Researcher: The binder covers an arginine-rich surface of strands, loops and helices on a PD(D/E)XK endonuclease domain-containing protein from Halobacteria.

The target sequence is MSEDLFPSQERGRDASEWVAAQFSLERADGRDWCDLVNPRTGAKHEVKSARPDRRFRIWEDNHRSLTASDGQNVAWYDFVILSSGSTPEPLDHRRMKPATVTQLVKDRGGWNRAGHSKRDGRQHKLPVSEVF

The starting minibinder, 90 residues long, is NPEYAYENLLDRLAEAGDAEAVAQLFVEFFARYPGKSRGGPFLVVLRIMVSDDDEDDDDDYPPEVRAQVREALRRNRDKFPPELQALIDQ

In silico complex, binder last:
């Protein structure tokens, strides 16, 4: 009964852990809005993952925070494509500046209220093909 | 980008629980843009709707809504291009 929640939660955690290991980043403080921090430079990273035929979900409030952070410290998105199945593997990774994501969202019509999501706030569902 | 406008309308119709209107929106889109049946952002939405897995990171639509949309898609199967009929049938 709870197995459907565990696989999706494991995929998100697996993407963040993979990025942290690949680029020597550390998990941010639990009170922080971002996923990872570069301990040498203080740069902040927001990790997004999706299966190859799906979409990345970008929350407007997190995006604004990452954009503001890039103006004072370096900040990045890390987009990860994960394979489908019970043991997902990283298939590809692309690092992208918050400003580039701003332009993609703008060109695609802007932020929209989440449909039946439990999280209030505006989002943009960015297809894997728009990033890669 | 016509696909984003269709995505936004689809999200509103799905939120309202109007599964038949969602299915008709897919029918209209692929009739109007027949080349898009081979790829593109709106085909991604169709793939999400026909999926029966329940993954939070990619799923904007509750399982009940997706089930109702799948039934509506199946009722309208013959109105889709042949390459999409197999997708709807799964």
């Amino acid at each position: 009964m709870s197995e459907d929640l565990f696989p999706s939660q494991e995929r998100g955690r697996d993407a963040s852990e993979w990025v942290a290991a690949q680029f020597s980043l550390e998990r941010a403080d639990g009170r922080d809005w971002c996923d990872l921090v570069n301990p040498r430079t203080g740069a902040k990273h927001e990790v997004k993952s999706a299966r190859p035929d799906r979409r990345f979900r970008i929350w407007e409030d997190n995006h604004r925070s990452l954009t503001a952070s890039d103006g004072q410290n370096v900040a990045w998105y890390d987009f990860v494509i994960l394979s489908s199945g019970s043991t997902p593997e990283p298939l590809d990774h692309r690092r992208m500046k918050p400003a580039t994501v701003t332009q993609l969202v703008k060109d695609r019509g802007g932020w929209n209220r989440a449909g039946h999501s439990k999280r209030d706030g505006r989002q943009h569902k960015l297809p894997v093909s728009e990033v890669f | 980008n016509p696909e984003y406008a269709y995505e936004n309308l689809l999200d509103r119709l799905a939120e309202a629980g109007d599964a038949e209107a969602v299915a008709q929106l897919f029918v209209e889109f692929f009739a109007r843009y027949p080349g898009k049946s081979r790829g593109g952002p709106f085909l991604v939405v169709l793939r999400i709707m026909v999926s029966d897995d329940d993954e939070d990171d990619d799923d904007d639509y509750p399982p009940e809504v997706r089930a109702q949309v799948r039934e509506a898609l199946r009722r309208n199967r013959d109105k889709f291009p042949p390459e999409l009929q197999a997708l709807i049938d799964q």

How do they meet?

Modeller: All structures and effects on binding here are computed, not measured. On the binder's first helix, Y4 rests against target R108, G109 and H124, E7 pairs with target R108, N8 hydrogen-bonds to target N112, and D11 pairs with target K125. On its fourth helix, P41 meets target P127, while V44 and I48 lie against target R54 and R55. An acidic binder loop follows, with D53, E55 and D60 forming salt bridges.

Researcher: What do the binder substitutions F26→M, V27→A and V44→S do in the first trial?

Modeller: Predicted binding is weaker, with no reliable placement of the binder. Serine offers less nonpolar surface than V44 to target R54 and R55. F26 and V27, in the second helix, have no lasting target contact but may support the fold, so the cause is unresolved.

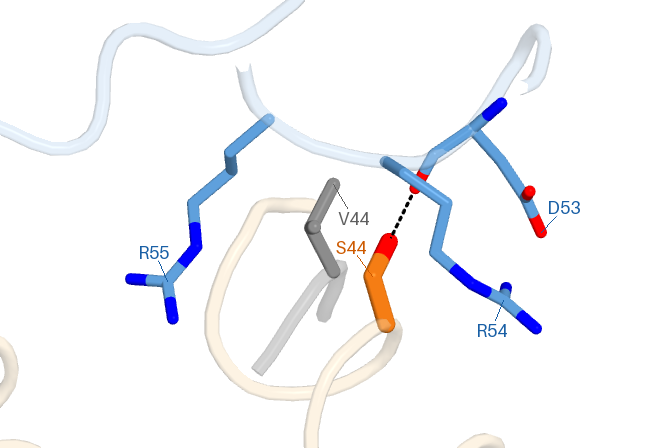
V44→S near target D53, R54 and R55, with the old side chain gray, the new one orange and target residues blue. In every panel, a dashed line is a polar contact in that particular model; the text follows the consensus of the predictions, so the two can differ.

Researcher: What about P62→S?

Modeller: It is predicted to be harmless but no help, so the starting design remains the current lead. Neither residue at this loop position holds a steady contact with the target.

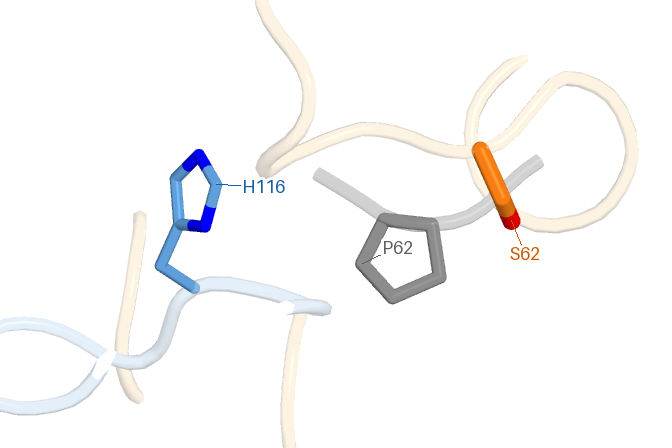
P62→S with target H116.

Researcher: And D53→I, E55→K and D58→E in the loop?

Modeller: That variant comes out behind in the prediction, and its position is uncertain. Binder D53 and E55 both pair with target R51, and E55 also with target R11. Removing one charge and reversing the other plausibly costs those bridges, though lengthening D58 may contribute.

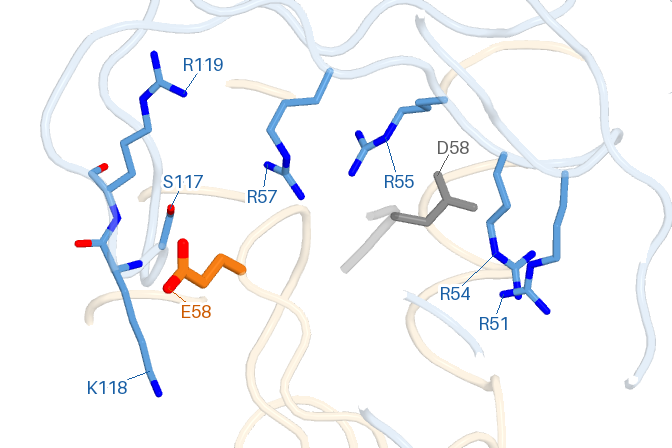
D58→E laid onto the earlier pose, near target R54, R55 and R57.

Researcher: How do Y4→A, R47→D and D53→Q fare?

Modeller: They give a predicted loss, without a dependable complex. Alanine lacks the ring that lies against target R108, G109 and H124, and glutamine cannot keep the salt bridge to target R51. Binder R47 only grazes target D53, but reversing its charge could matter too.

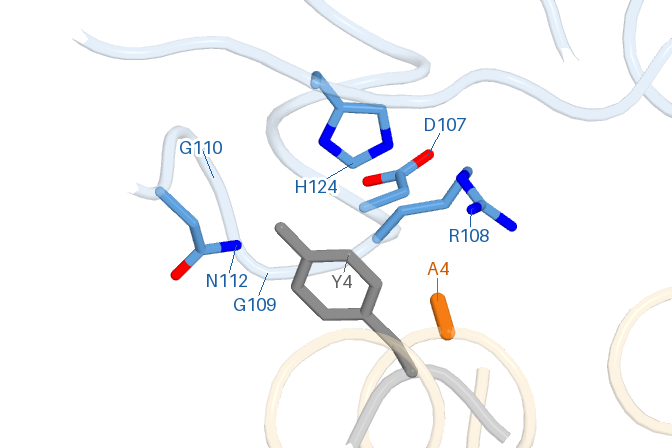
Y4→A beside target R108, G109 and H124.

Researcher: What happens with Y61→Q alone?

Modeller: The modelled interaction gets weaker, and the binder finds no convincing fit. Y61 only brushes target R55 and K125, so its contacts hardly explain this. The ring may help organize the loop.

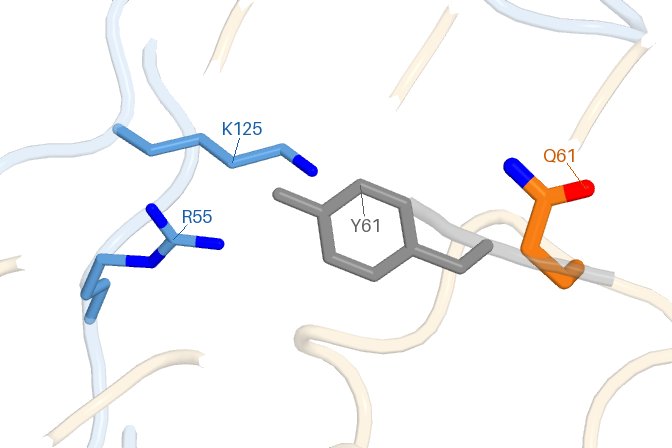
Y61→Q near target R55 and K125.

Researcher: Suppose Y61→F comes with D57→N and D59→I?

Modeller: The set is predicted to be harmful, leaving the docking unsettled. All three original residues touch the target only lightly. Losing negative charge near target R57 could matter, as could losing the tyrosine hydroxyl.

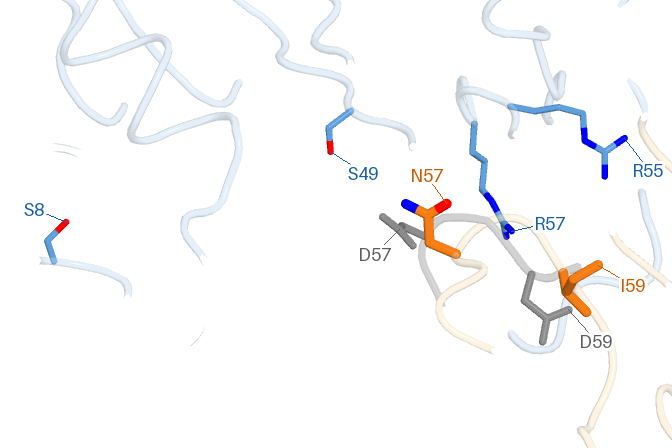
D57→N and D59→I near target S8, R55 and R57.

Researcher: What about D59→Q, D60→G and P62→S?

Modeller: This is a predicted gain, and all three carry forward into the current lead. D59 merely grazes target R57, whereas Q59 lies against target R54 and hydrogen-bonds with R55, involving the backbone of both partners. G60 gives up the aspartate's bridges to target R55, R57 and K125. Flexible glycine may let the loop settle against the strand, though neither change is tested alone here.

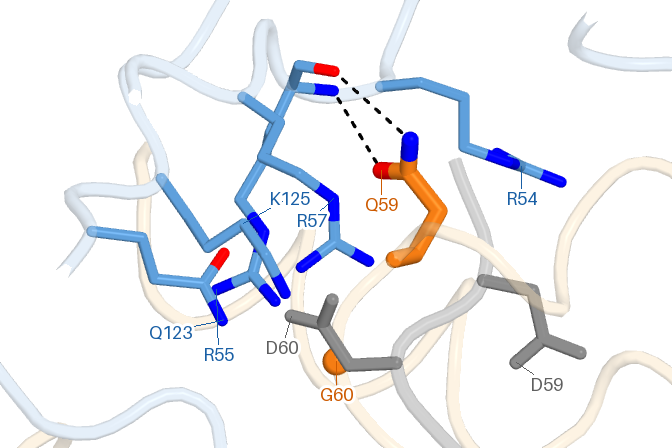
D59→Q and D60→G with target R54, R55, R57 and K125.

Researcher: From there, what do N8→Q, Q59→D and G60→D do?

Modeller: Predicted binding is weaker. Q8 sits more closely against target N112, and D60 regains bridges to target R57 and K125. However, D59 loses the hydrogen bonds with target R55, and binder E55 loses its bridge to target R11. The restored charges apparently do not make up for the poorer loop fit.

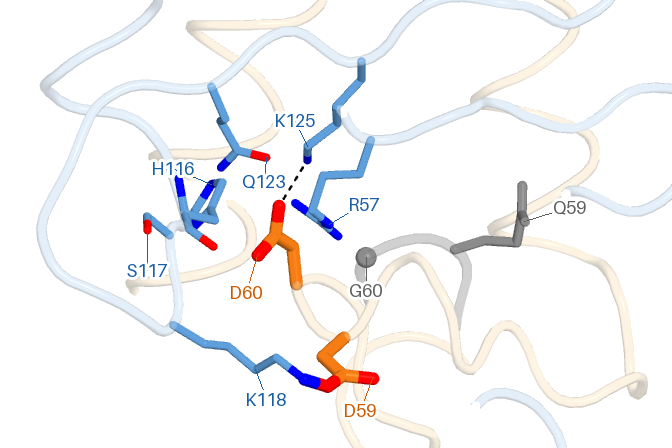
Q59→D and G60→D near target R57 and K125, with the old binder laid onto the new pose.

Researcher: And E15→L on the first helix?

Modeller: The modelled interaction gets stronger, and L15 joins the current lead. The glutamate skims target G115, and leucine lightly touches target R113, A114 and G115. A nonpolar side chain may suit that alanine and glycine better. Binder D57 also gains hydrogen bonds to target S8, so the benefit may be partly indirect.

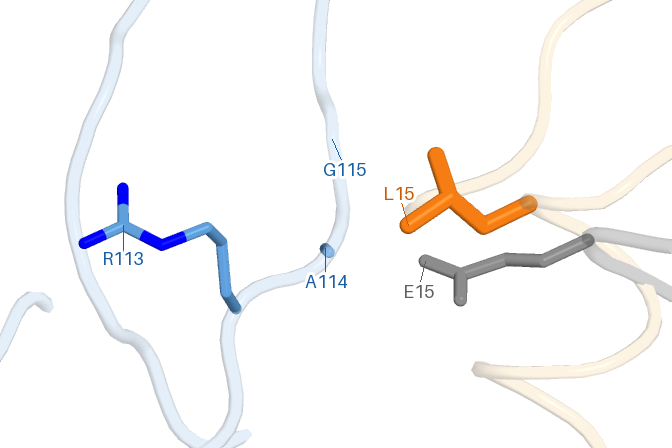
E15→L beside target R113, A114 and G115.

Researcher: How does a trial of E7→D, P41→E and I48→M turn out?

Modeller: It comes out behind in the prediction. The binder shifts, with D7 trading target R108 for R55 and K125, and E41 bridging to target R55 and R108. Meanwhile M48 keeps only target R54, and binder V44 loses both R54 and R55. The new bridges may come at the expense of the fourth helix's packing.

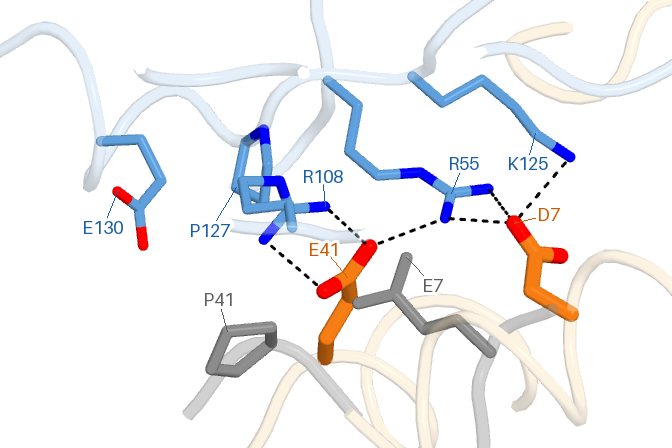
P41→E and E7→D with target R55, R108, K125 and P127.

Researcher: What about L46→F?

Modeller: Predicted binding is essentially unchanged, and the current lead stays. Although it belongs to the fourth helix, this position has no regular target contact with either side chain.

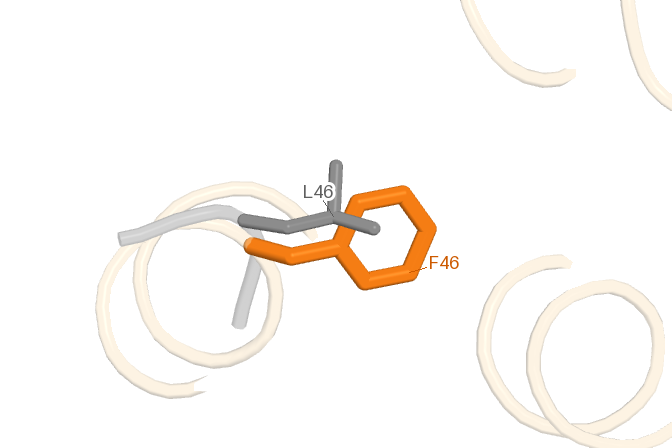
L46→F, with no target residue close enough to draw.

Researcher: And E7→R?

Modeller: The predicted loss is large, and no trustworthy arrangement emerges. E7 pairs with target R108, with target R55 and K125 nearby. Arginine removes that bridge and is probably repelled by the positive cluster.

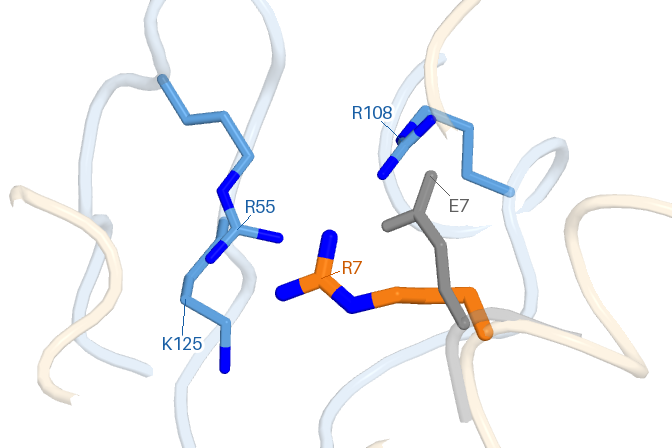
E7→R laid onto the earlier pose, near target R55, R108 and K125.

Researcher: What if E7→D is combined with E3→D and L46→F?

Modeller: That comes out ahead in the prediction, and the current lead takes all three. The shorter D7 pairs with target R55 instead of R108. Binder Y4 gains a hydrogen bond to target E130, and binder N8 one to the backbone of target G109, suggesting a better-seated first helix. D3 and F46 make no steady target contact. L46→F is neutral alone, but the credit cannot be assigned to one substitution.

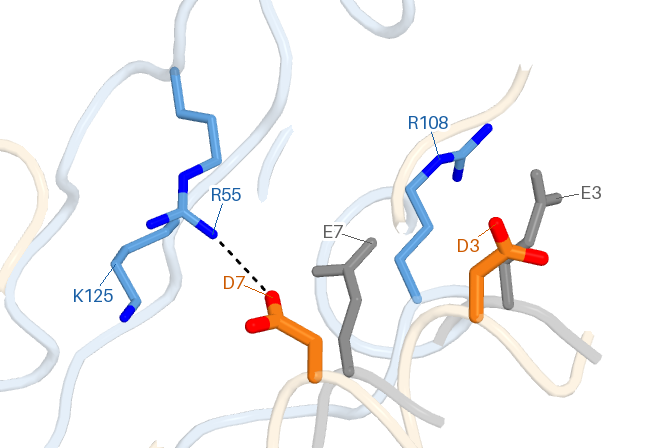
E7→D and E3→D with target R55, R108 and K125.

Researcher: What do V44→I, D53→E and D57→E do?

Modeller: The modelled interaction gets much weaker. I44 touches target R54 as well as R55, and E53 keeps the bridge to target R51. But E57 loses the aspartate's hydrogen bonds to target S8, binder D58 loses target R11, and binder I48 loses target R55. Each side chain grows by just one carbon, which suggests that length matters even with charge preserved.

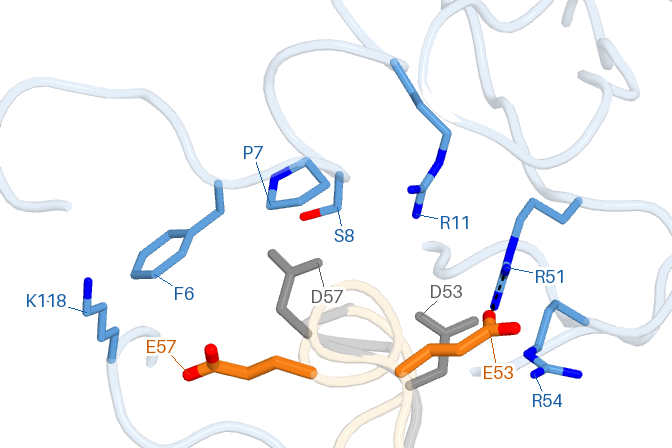
D57→E and D53→E near target F6, S8, R11 and R51.

Researcher: How about L9→E?

Modeller: It is predicted to be harmful. Neither residue has a steady target contact, and binder E55 even gains a hydrogen bond to target S84, so the contacts offer no explanation. A charge here might disturb the first helix's packing within the binder.

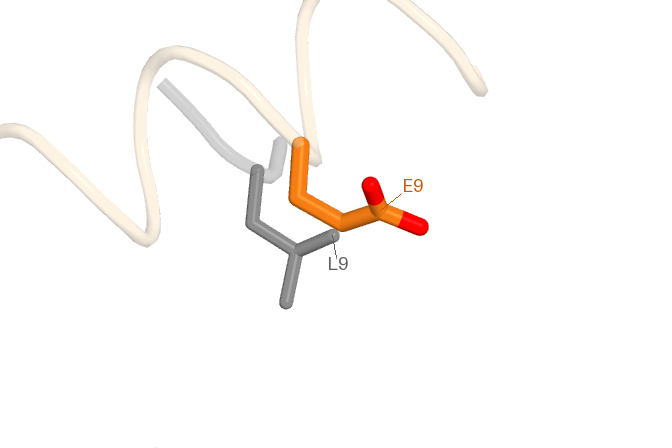
L9→E, with no target residue near enough to draw.

Researcher: And Q59→D by itself?

Modeller: Predicted binding is far weaker. D59 forms a salt bridge with target R55 and a backbone hydrogen bond to target K125, but gives up glutamine's hydrogen bonds with R55 and its contact with target R54. Binder D56 also loses target R54, and binder R66 comes close to that like charge. Glutamine seems to hold the loop in a way that a salt bridge cannot replace.

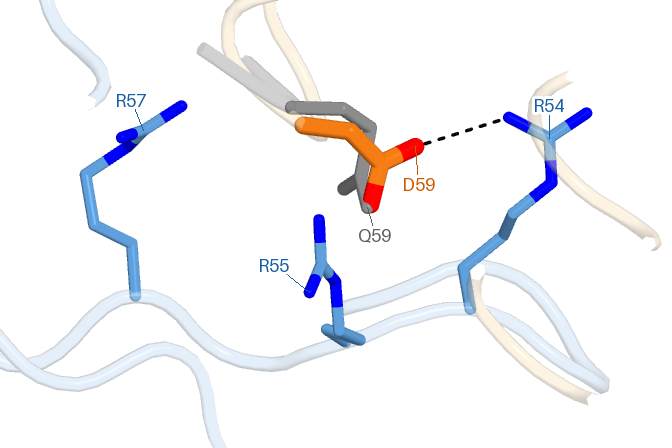
Q59→D beside target R54, R55 and R57.

Researcher: What comes of Y4→N, D57→E and G60→L?

Modeller: A large predicted loss follows, with no credible docking. Y4 rests on target R108 and bonds to target E130, while D57 bonds to target S8, and both are replaced. Leucine also adds bulk near target R57 and H116, where glycine may give the loop freedom. Any of these could be responsible.

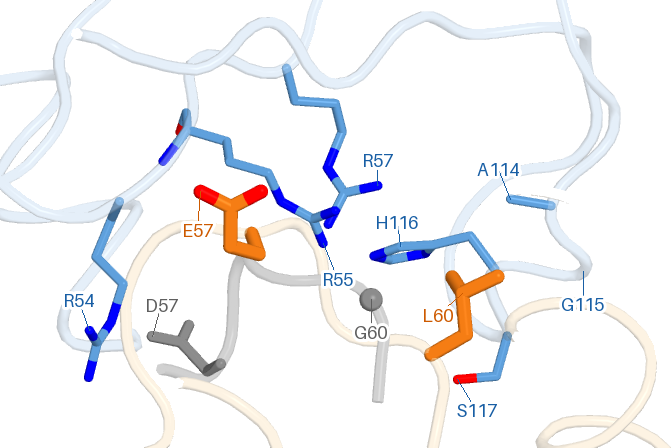
D57→E and G60→L laid onto the earlier pose, near target R57 and H116.

Researcher: What about D11→A, D54→H and Q59→E?

Modeller: The variant comes out far behind in the prediction. A11 still touches target A114 but loses the bridge to target K125, and H54 grazes target P7 as the aspartate does. E59 bridges to target R55 and K125 while losing glutamine's hydrogen bonds with R55. This echoes Q59→D and hints that the neutral amide matters beyond length, although the other substitutions cloud the comparison.

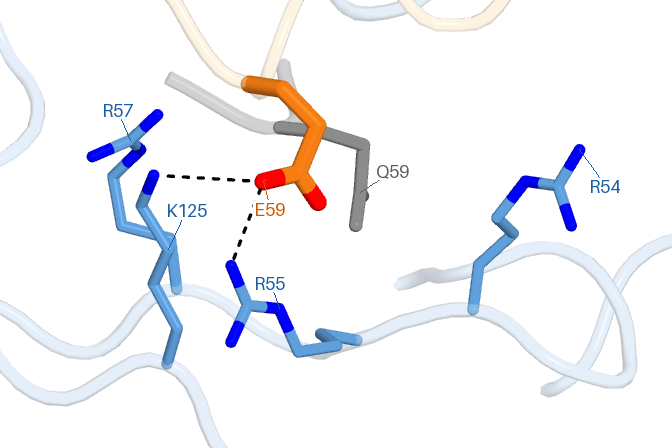
Q59→E with target R54, R55, R57 and K125.

Researcher: And V45→Y, E55→D and Q59→W?

Modeller: The modelled interaction gets much weaker, and the binder's placement is unclear. E55 spans target P7, R11 and R51, which aspartate may be too short to do. Tryptophan removes the amide that bonds to target R55, and tyrosine adds bulk where V45 only skims that arginine. Their effects cannot be separated.

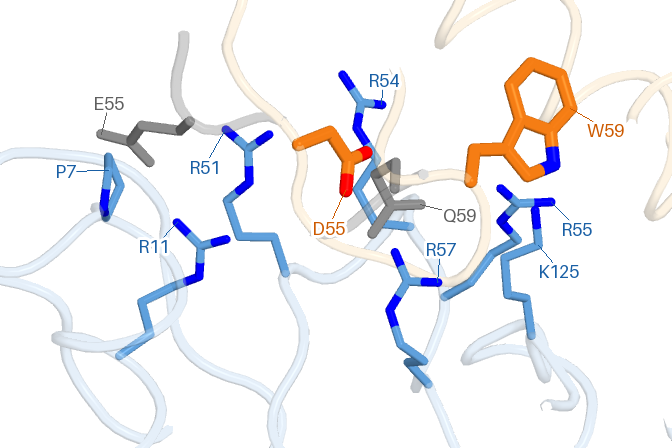
E55→D and Q59→W laid onto the earlier pose, near target R11, R51, R54 and R55.

Researcher: Which design is best overall?

Modeller: The current lead, carrying E3→D, E7→D, E15→L, L46→F, D59→Q, D60→G and P62→S. Its predicted binding is far stronger than that of the starting design, and its interface is confidently modelled.

Its sequence is NPDYAYDNLLDRLALAGDAEAVAQLFVEFFARYPGKSRGGPFLVVFRIMVSDDDEDDDQGYSPEVRAQVREALRRNRDKFPPELQALIDQ

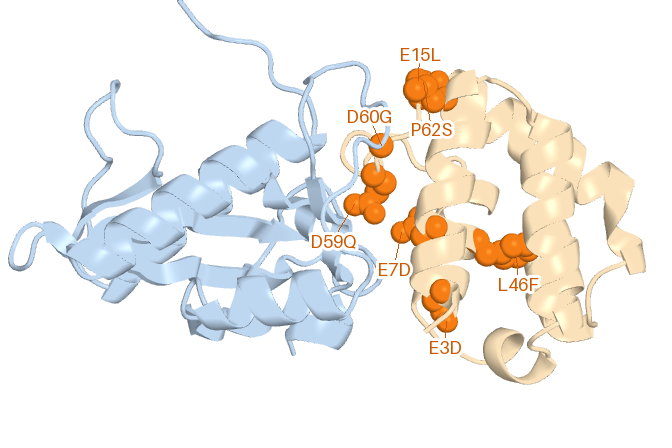
The whole final complex, with the target pale blue, the binder pale orange and side chains that differ from the start as orange spheres.

Researcher: So what does this target want from a binder?

Modeller: The predictions favor well-placed acids supported by packing and hydrogen bonds. On the first helix, they favor aromatic Y4 at target R108 and E130, acidic D7 and D11 at target R55 and K125, the N8 amide at target G109 and N112, and nonpolar L15 against target G115. On the fourth helix, compact nonpolar V44 and I48 lie along target R55, with I48 also reaching R54.

In the loop, binder D53, E55, D56 and D58 meet the charges of target R11, R51 and R54, while the short D57 hydrogen-bonds to target S8. Neutral Q59 is favored against target R54 and R55, with glycine beside it. Several of these preferences rest on grouped substitutions and are tentative.

The clearest things to avoid are a positive charge at binder position 7, an acid at 59, and replacing L9 with glutamate or Y61 with glutamine, despite their scant target contact. Even on this positive surface, the predictions do not favor a new salt bridge that costs the loop or helices their fit.